Editing a nanobody against ribosomal protein L10

The target is the bacterial 50S ribosomal protein L10: MALNLQDKQAIVAEVSEVAKGALSAVVADSRGVTVDKMTELRKAGREAGVYMRVVRNTLLRRVVEGTQFECLKDTFVGPTLIAYSMEHPGAAARLFKRVRESECKI

The starting nanobody, numbered sequentially like the target, is: QVQLQESGGGLVQPGGSLRLSCAASGSTISDLFMGWYRQAPGKQRELVAAILRSGSIRYADSVKGRFTISRDNAKNTVYLQMNSLKPEDTAVYYCTAFDFDTERDYWGQGTQVTVSS

Backbone model:
């Protein structure tokens, strides 16, 4: 089912609000991550204080616009996993070491 | 090698104030993530406040409006001003640094803060 404008606006608002509290961010191409690996990453992320979400690249550009994470805007290709470290600044990078494409250090 | 030395902890009555200091050596603090974490007995360490390389600041919800983090780059020192202290703030407070380039964590030895009548 295609997202309507209201759903797209809600996604942008949610992910942008989370970014305001983030200590660091990474992105990865979600297409190379199996369902089993994604489940493992989501569990480990909850334990490490890492927010993660798969977002289409066009929405993600809006999400990072005007935030401290604009350094990521040119890295988005296809469905993109964005991850924010919320508790420890290195958590997302360590969790996604094998799959990450880019990170933004602030 | 980065070394961190906390000071300023102690015993204080509810509603009182303390100022914690974290003096750093071995690296320039403006190049690092600098933070304060705390750990109460039997609980996990939790982030209290952080100041990022950019100067952006983060606070735990439980301390917003009561605690203020700052840094003095000339003294290579980070401060945590703690006002309106509550018994729930009782913990060992740790200064920490994180170097994104080496991915190394550095921790001080901790300073005890006790809020009690």
């Amino acid at each position: 089912m295609a997202l309507n404008l209201q759903d797209k606006q809600a996604i942008v608002a949610e992910v942008s609000e989370v970014a305001k509290g983030a200590l660091s961010a990474v992105v990865a191409d979600s297409r190379g991550v199996t369902v089993d690996k994604m489940t493992e990453l989501r569990k480990a992320g909850r334990e490490a204080g890492v927010y993660m979400r798969v977002v289409r690249n066009t929405l993600l550009r809006r999400v990072v616009e005007g935030t401290q994470f604009e350094c990521l805007k040119d890295t988005f290709v296809g469905p993109t996993l964005i991850a924010y470290s919320m508790e420890h600044p290195g958590a997302a990078a360590r969790l996604f070491k094998r799959v990450r494409e880019s990170e933004c250090k602030i | 090698q980065v070394q961190l030395q906390e000071s300023g902890g102690g015993l204080v009555q509810p509603g009182g104030s303390l100022r914690l200091s974290c003096a750093a050596s071995g690296s320039t603090i403006s190049d690092l993530f600098m933070g304060w974490y705390r750990q109460a007995p039997g609980k996990q360490r939790e982030l209290v406040a952080a100041i990022l390389r950019s100067g952006s600041i983060r606070y735990a919800d439980s301390v917003k409006g009561r605690f203020t983090i700052s840094r003095d780059n000339a003294k290579n020192t980070v401060y945590l001003q703690m006002n309106s202290l509550k018994p729930e703030d009782t913990a060992v407070y740790y200064c920490t640094a994180f170097d994104f380039d080496t991915e190394r964590d550095y921790w001080g030895q901790g300073t005890q803060v006790t809020v009690s009548s």

All structures and effects on binding described here are computational predictions, not measurements.

Should L52E/S54G/E103I be adopted in the first step, the target is predicted to be held far more weakly than by the starting design, which remains the incumbent. No reliable pose emerges. In the incumbent, binder L52 rests on target L23 and I106, S54 pairs backbones with I106, and binder E103 forms a salt bridge with target R100. A carboxylate at 52 plausibly suits those nonpolar neighbours poorly.

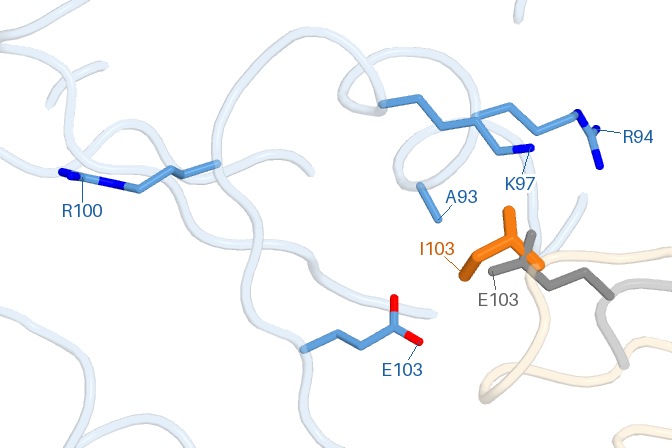
E103I beside target R94, R100 and E103, with the old side chain gray, the new one orange and target residues blue. In every panel, a dashed line is a polar contact in that particular model; a bond that most other predictions lack is treated as absent in the text.

The F98Y/F100Y/D101E/D105E variant's predicted affinity is higher than the incumbent's, and it takes over. In CDR3, both tyrosines stay against target P89, and Y100 hydrogen-bonds to the target's L23 backbone. Binder D101 only grazed target K105, whereas the longer E101 forms a salt bridge with it. These gains may outweigh the loss of binder D105's bonds to target H88 and R94.

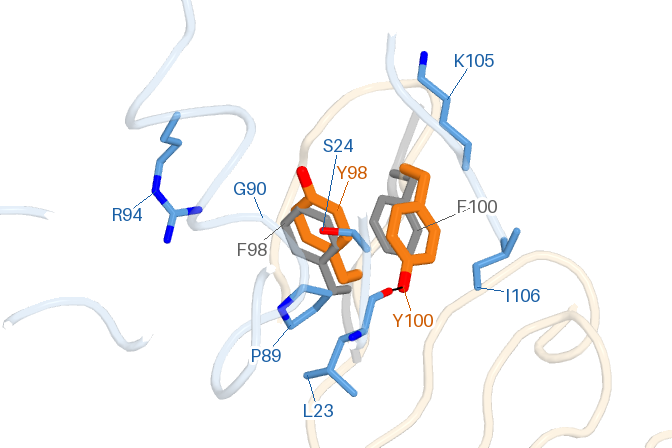
F100Y and F98Y near target L23, P89, G90 and K105.

Once F33L/S56D/R58G/Y98V is introduced, the binder is expected to bind far more loosely, and the model cannot place it with confidence. The edits shrink the binder's F33 and Y98, which cover target P89, and remove R58's hydrogen bonds to target Q68 and the backbone of K20 and A22. Either loss could matter; binder S56 had no stable contact.

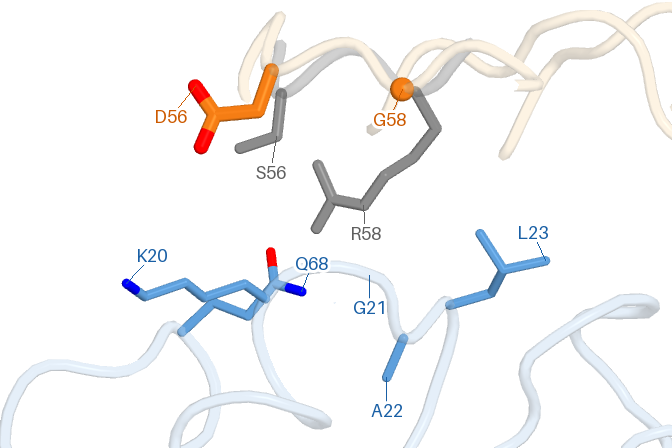
R58G and S56D overlaid on the earlier pose, near target K20, A22 and Q68.

The binder bearing F33G/S56R/Y100F/E101D is predicted to stick far worse than the incumbent, again without a dependable pose. Glycine leaves no side chain to cover target L23 and P89, perhaps the most disruptive change. The other edits remove Y100's hydroxyl and shorten the acid that reaches target K105.

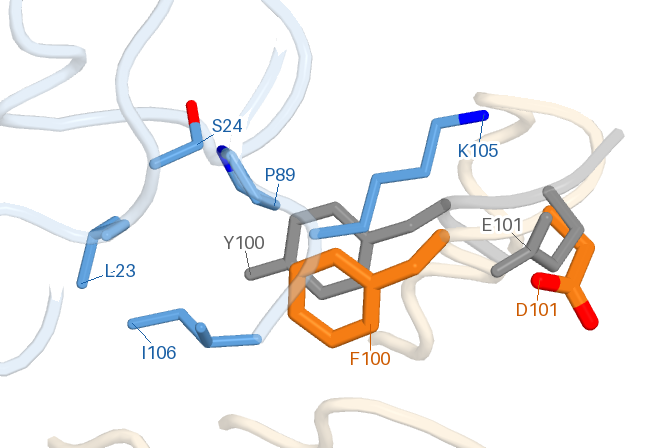
Y100F and E101D overlaid on the earlier pose, near target L23, P89 and K105.

Should F33Y/Y98F/Y100F/E101G be adopted, the modelled hold on the target weakens greatly and the pose becomes uncertain. All the rings survive, but the binder gives up the acid that paired with target K105 and gains a hydroxyl beside target L23 and P89. Glycine may also loosen CDR3.

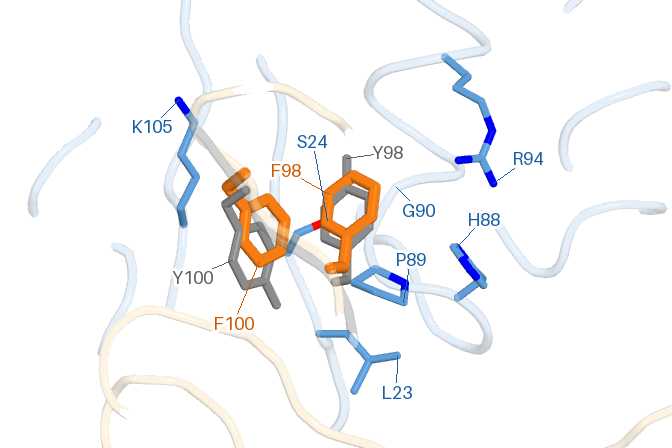
Y100F and Y98F near target L23, H88, P89 and G90.

For the F33W/S56R/E101D variant, computed affinity is far below the incumbent's, with no trustworthy placement. The starting design already had D101, so suspicion falls more on the new charge at 56 or on tryptophan, which may be too bulky for F33's place against target L23 and P89.

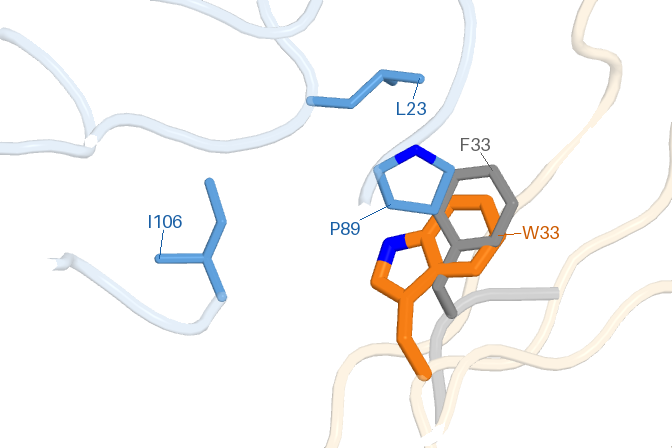
F33W beside target L23, P89 and I106.

Once F33Y/R58L/Y100S is in place, predicted binding is much looser and no clear pose remains. Leucine cannot donate R58's hydrogen bonds to the target backbone, and serine is probably too small to replace Y100's ring against target P89, K105 and I106.

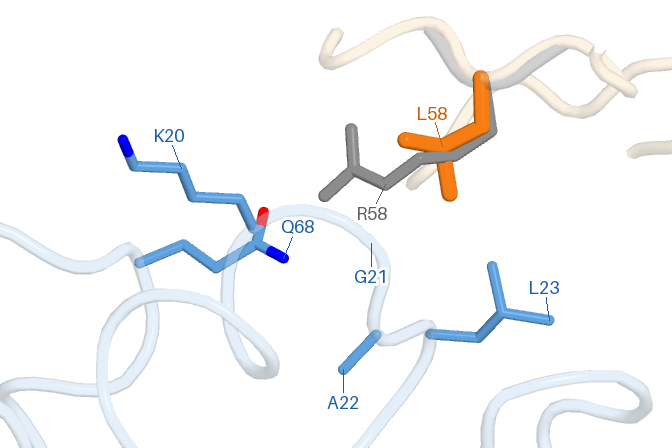
R58L overlaid on the earlier pose, near target K20, A22 and Q68.

The binder bearing L52F/E103R/R104D is expected to stick better than the incumbent and replaces it. Binder L52 had only brushed target L23 and I106, while F52 packs against both. Binder E103 paired with target R100 but lay near the like charge of target E103; arginine instead forms salt bridges with target E101 and E103 and lies against A93. Binder position 104 makes no stable contact either way. Elsewhere, binder E105 pairs with target R94, and W107 meets target H88. Fuller packing and better charge matching may both contribute.

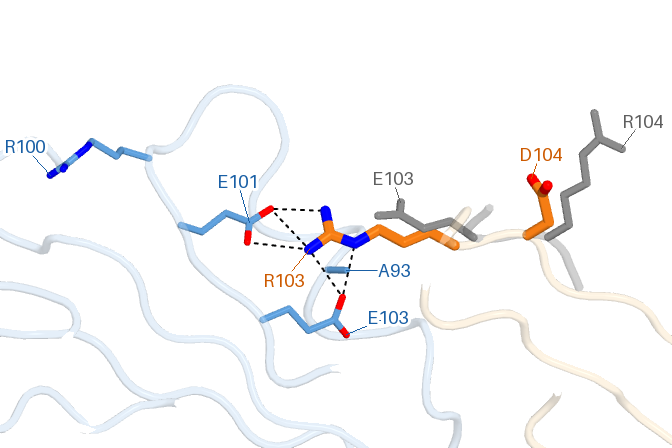
E103R and R104D near target A93, R100, E101 and E103.

Should F33V/R58Y/Y98F/R103F be adopted, the target is predicted to be held much more weakly, in no well-defined pose. Phenylalanine cannot reproduce R103's salt bridges to the target's glutamates. Valine also offers target L23 and P89 less surface than F33, and the arginine that bonded to the target's K20 and A22 backbone is gone.

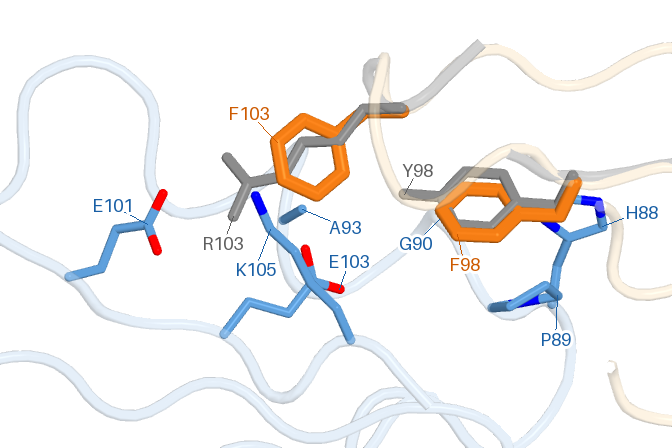
R103F and Y98F overlaid on the earlier pose, near target P89, A93, E101 and E103.

The F33V/R58I/Y100M/E105R variant's modelled affinity is far lower than the incumbent's, and its placement is unresolved. Binder E105 had paired with target R94, which an arginine would be expected to repel. Two rings on target P89 and the hydrogen-bonding R58 disappear at the same time.

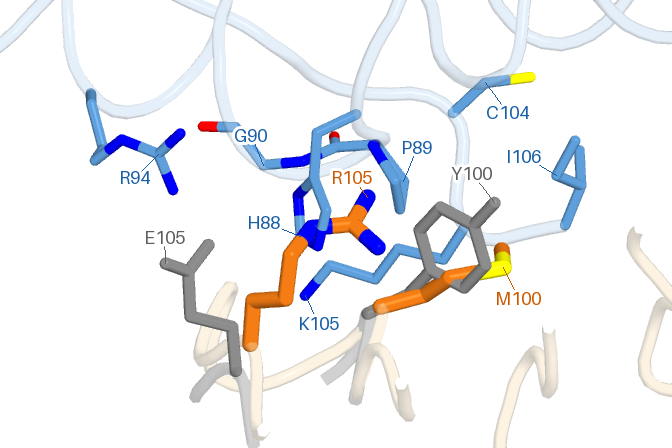
Y100M and E105R overlaid on the earlier pose, near target P89, R94 and K105.

Once F33Y/F52T/R53P is introduced, the binder is predicted to bind far more loosely. Y33 keeps F33's contacts, but T52 loses F52's packing on target L23 and I106. P53 touches I106 yet gives up R53's hydrogen bond to the target's K105 backbone. Binder L47 also leaves target L23, though R58 gains a bond to the target's M86 backbone. The pattern suggests that the damage lies mainly in CDR2.

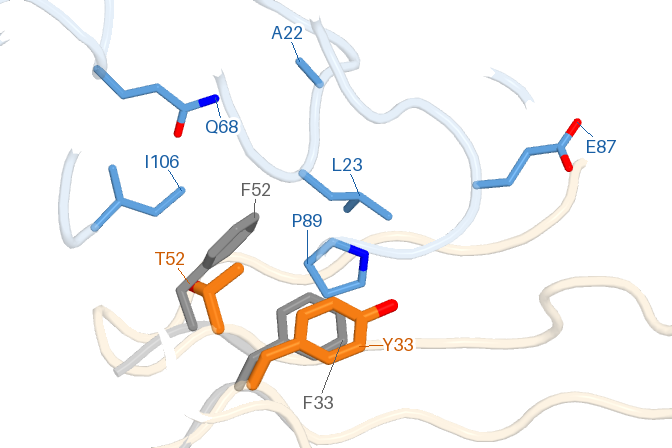
F33Y and F52T near target L23, P89 and I106.

The binder bearing T28S/I29V/T96Y/Y100F is computed to stick better than the incumbent and succeeds it. Y96 trades threonine's hydrogen bond to target H88 for packing on P89. F100 loses the bond to the target's L23 backbone but lies against S24, P89, K105 and I106, and F52 now also reaches target Q68. The CDR1 positions 28 and 29 have no lasting contact before or after. Added ring coverage of P89 is a plausible cause, though not an isolated one. Evidently the hydroxyl at 100, also absent from earlier unsuccessful variants, is dispensable.

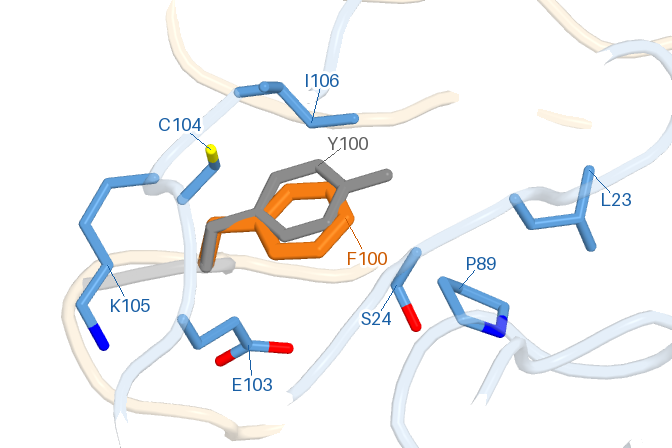
Y100F among target L23, S24, P89, K105 and I106.

Should F52L/Y96R/E101L be adopted, the predicted hold on the target is far weaker. L52 only skims target L23 and I106, where F52 was well seated. R96 contacts target H88 and P89 but brings a positive charge near target R94, while L101 still lies against target K105. Binder F100 also loses target I106, and W107 loses H88. Thinner packing and repulsion may act together.

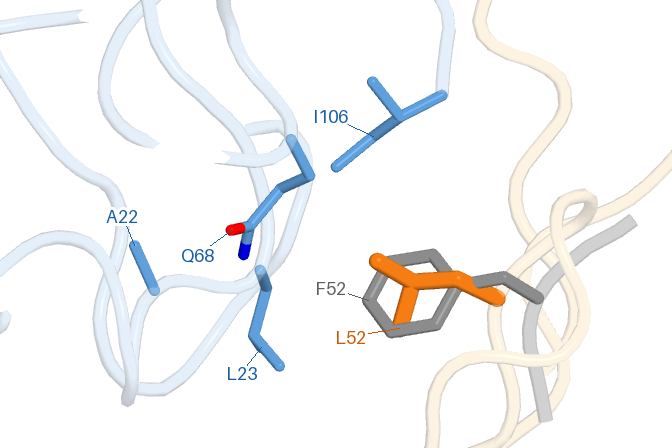
F52L beside target L23, Q68 and I106.

The F52G/Y96T/E101D/E105Y variant's expected affinity is much lower than the incumbent's. G52 hardly reaches target I106, and T96 makes no stable contact. Y105 gains target P89 and a hydrogen bond to the G90 backbone but forfeits the salt bridge to R94. Binder D101 forms a salt bridge with target K105, which apparently cannot make up for the lost packing.

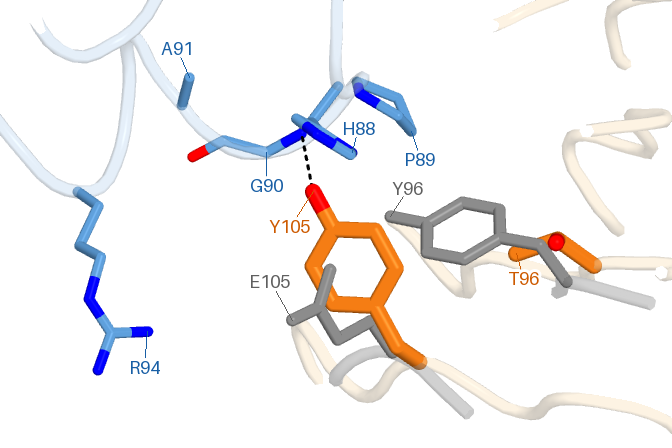
E105Y and Y96T near target H88, P89, G90 and R94.

Once F33L/F52Y/R53L/F100Q is in place, modelled binding is far looser, with no credible pose. All three phenylalanines around target L23, P89 and I106 become smaller or more polar, which probably weakens the nonpolar centre of the interface. Binder R53, which bonded to the target's K105 and I106 backbone, is replaced too.

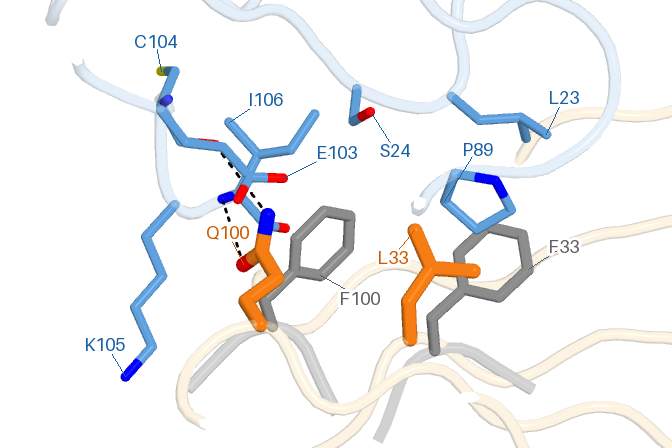
F100Q and F33L near target L23, P89, K105 and I106.

The binder bearing Y98M/F100L/E101D/R103Q is predicted to stick much worse than the incumbent and cannot be placed reliably. Methionine and leucine remain hydrophobic but lack the flat faces that lay on target P89. Neutral glutamine cannot form R103's salt bridges to target E101 and E103. Both shape and charge may therefore be involved.

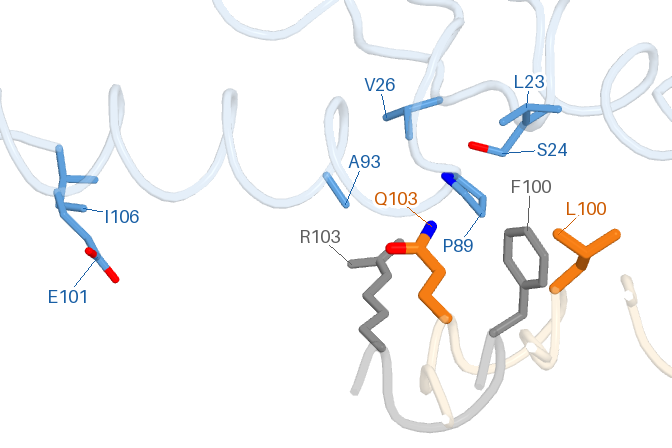
F100L and R103Q near target S24, P89, A93 and E101.

Should F52L/R53Y/Y98P/F100L be adopted, the computed hold on the target weakens sharply and no pose stands out. Three aromatic rings leave the surface spanning target L23, P89 and I106, and the backbone-bonding R53 goes with them. Proline at 98 could additionally distort CDR3.

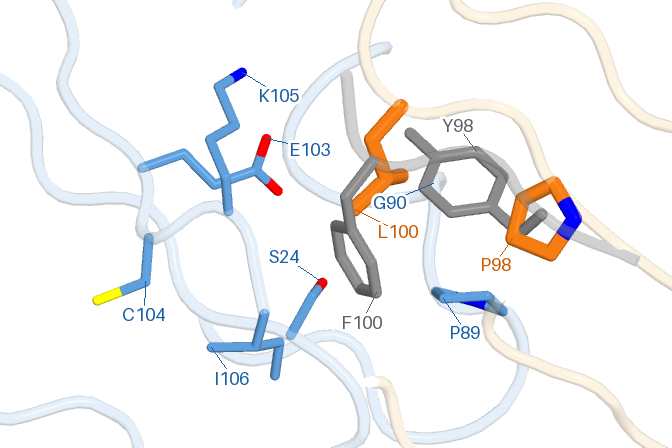
F100L and Y98P overlaid on the earlier pose, near target P89, G90 and I106.

The F33Y/Y98F/R103K/E105R variant's predicted affinity falls far short of the incumbent's, and its pose is undetermined. The first three edits are chemically conservative, so the charge reversal facing target R94 is a natural suspect. However, F33Y has accompanied only losses, and lysine may not match arginine's reach to the target's glutamates.

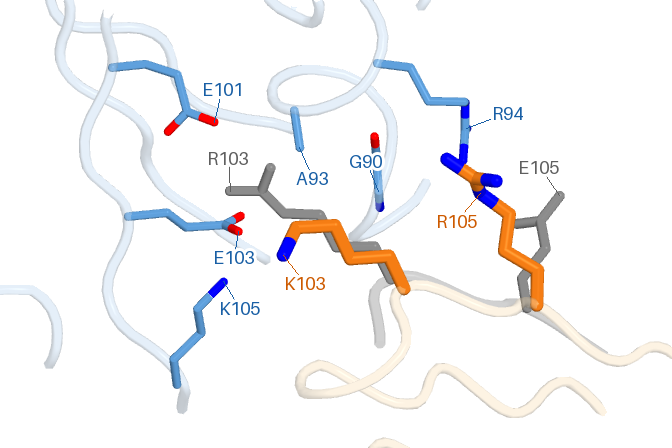
R103K and E105R overlaid on the earlier pose, near target R94, E101 and E103.

Once F33W/Y96W/R103Y is introduced, the binder is expected to bind far more loosely, without a convincing pose. Two tryptophans may crowd target P89, where F33 and Y96 already fit, and tyrosine removes the charge that paired with target E101 and E103.

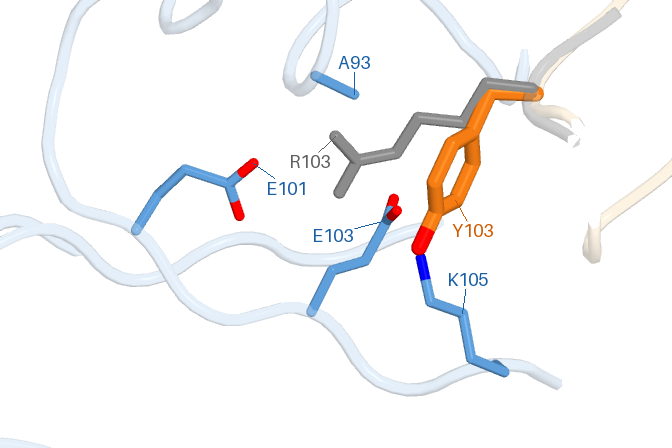
R103Y overlaid on the earlier pose, near target A93, E101, E103 and K105.

The best design overall is the incumbent from the twelfth step, with a confidently modelled interface and much better predicted binding than the start. It carries T28S/I29V/L52F/T96Y/F98Y/D101E/E103R/R104D/D105E, position 100 having returned to phenylalanine.

Its sequence is: QVQLQESGGGLVQPGGSLRLSCAASGSSVSDLFMGWYRQAPGKQRELVAAIFRSGSIRYADSVKGRFTISRDNAKNTVYLQMNSLKPEDTAVYYCYAYDFETRDEYWGQGTQVTVSS

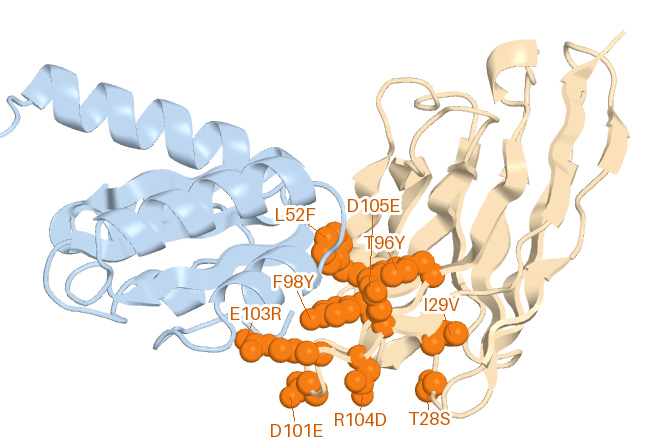
The whole final complex, with the target pale blue, the binder pale orange and side chains that differ from the start as orange spheres.

The predictions favor a binder that covers target L23, P89 and I106 with aromatic rings: phenylalanine at 33 and 52, tyrosine at 96 and 98, and phenylalanine or tyrosine at 100. Around this core they favor R53 and R58 to bond with the target backbone, arginine at 103 to meet target E101 and E103, and glutamate at 101 and 105 beside target K105 and R94. Framework residues Y37, L47 and W107 add contacts with target E87, L23 and H88.

They disfavor shrinking the core rings, enlarging them to tryptophan, and placing positive charge near target R94. Every variant that replaces F33, R53 or R58 fares far worse in the model, but no edit is tested alone, so these preferences are inferences from combinations.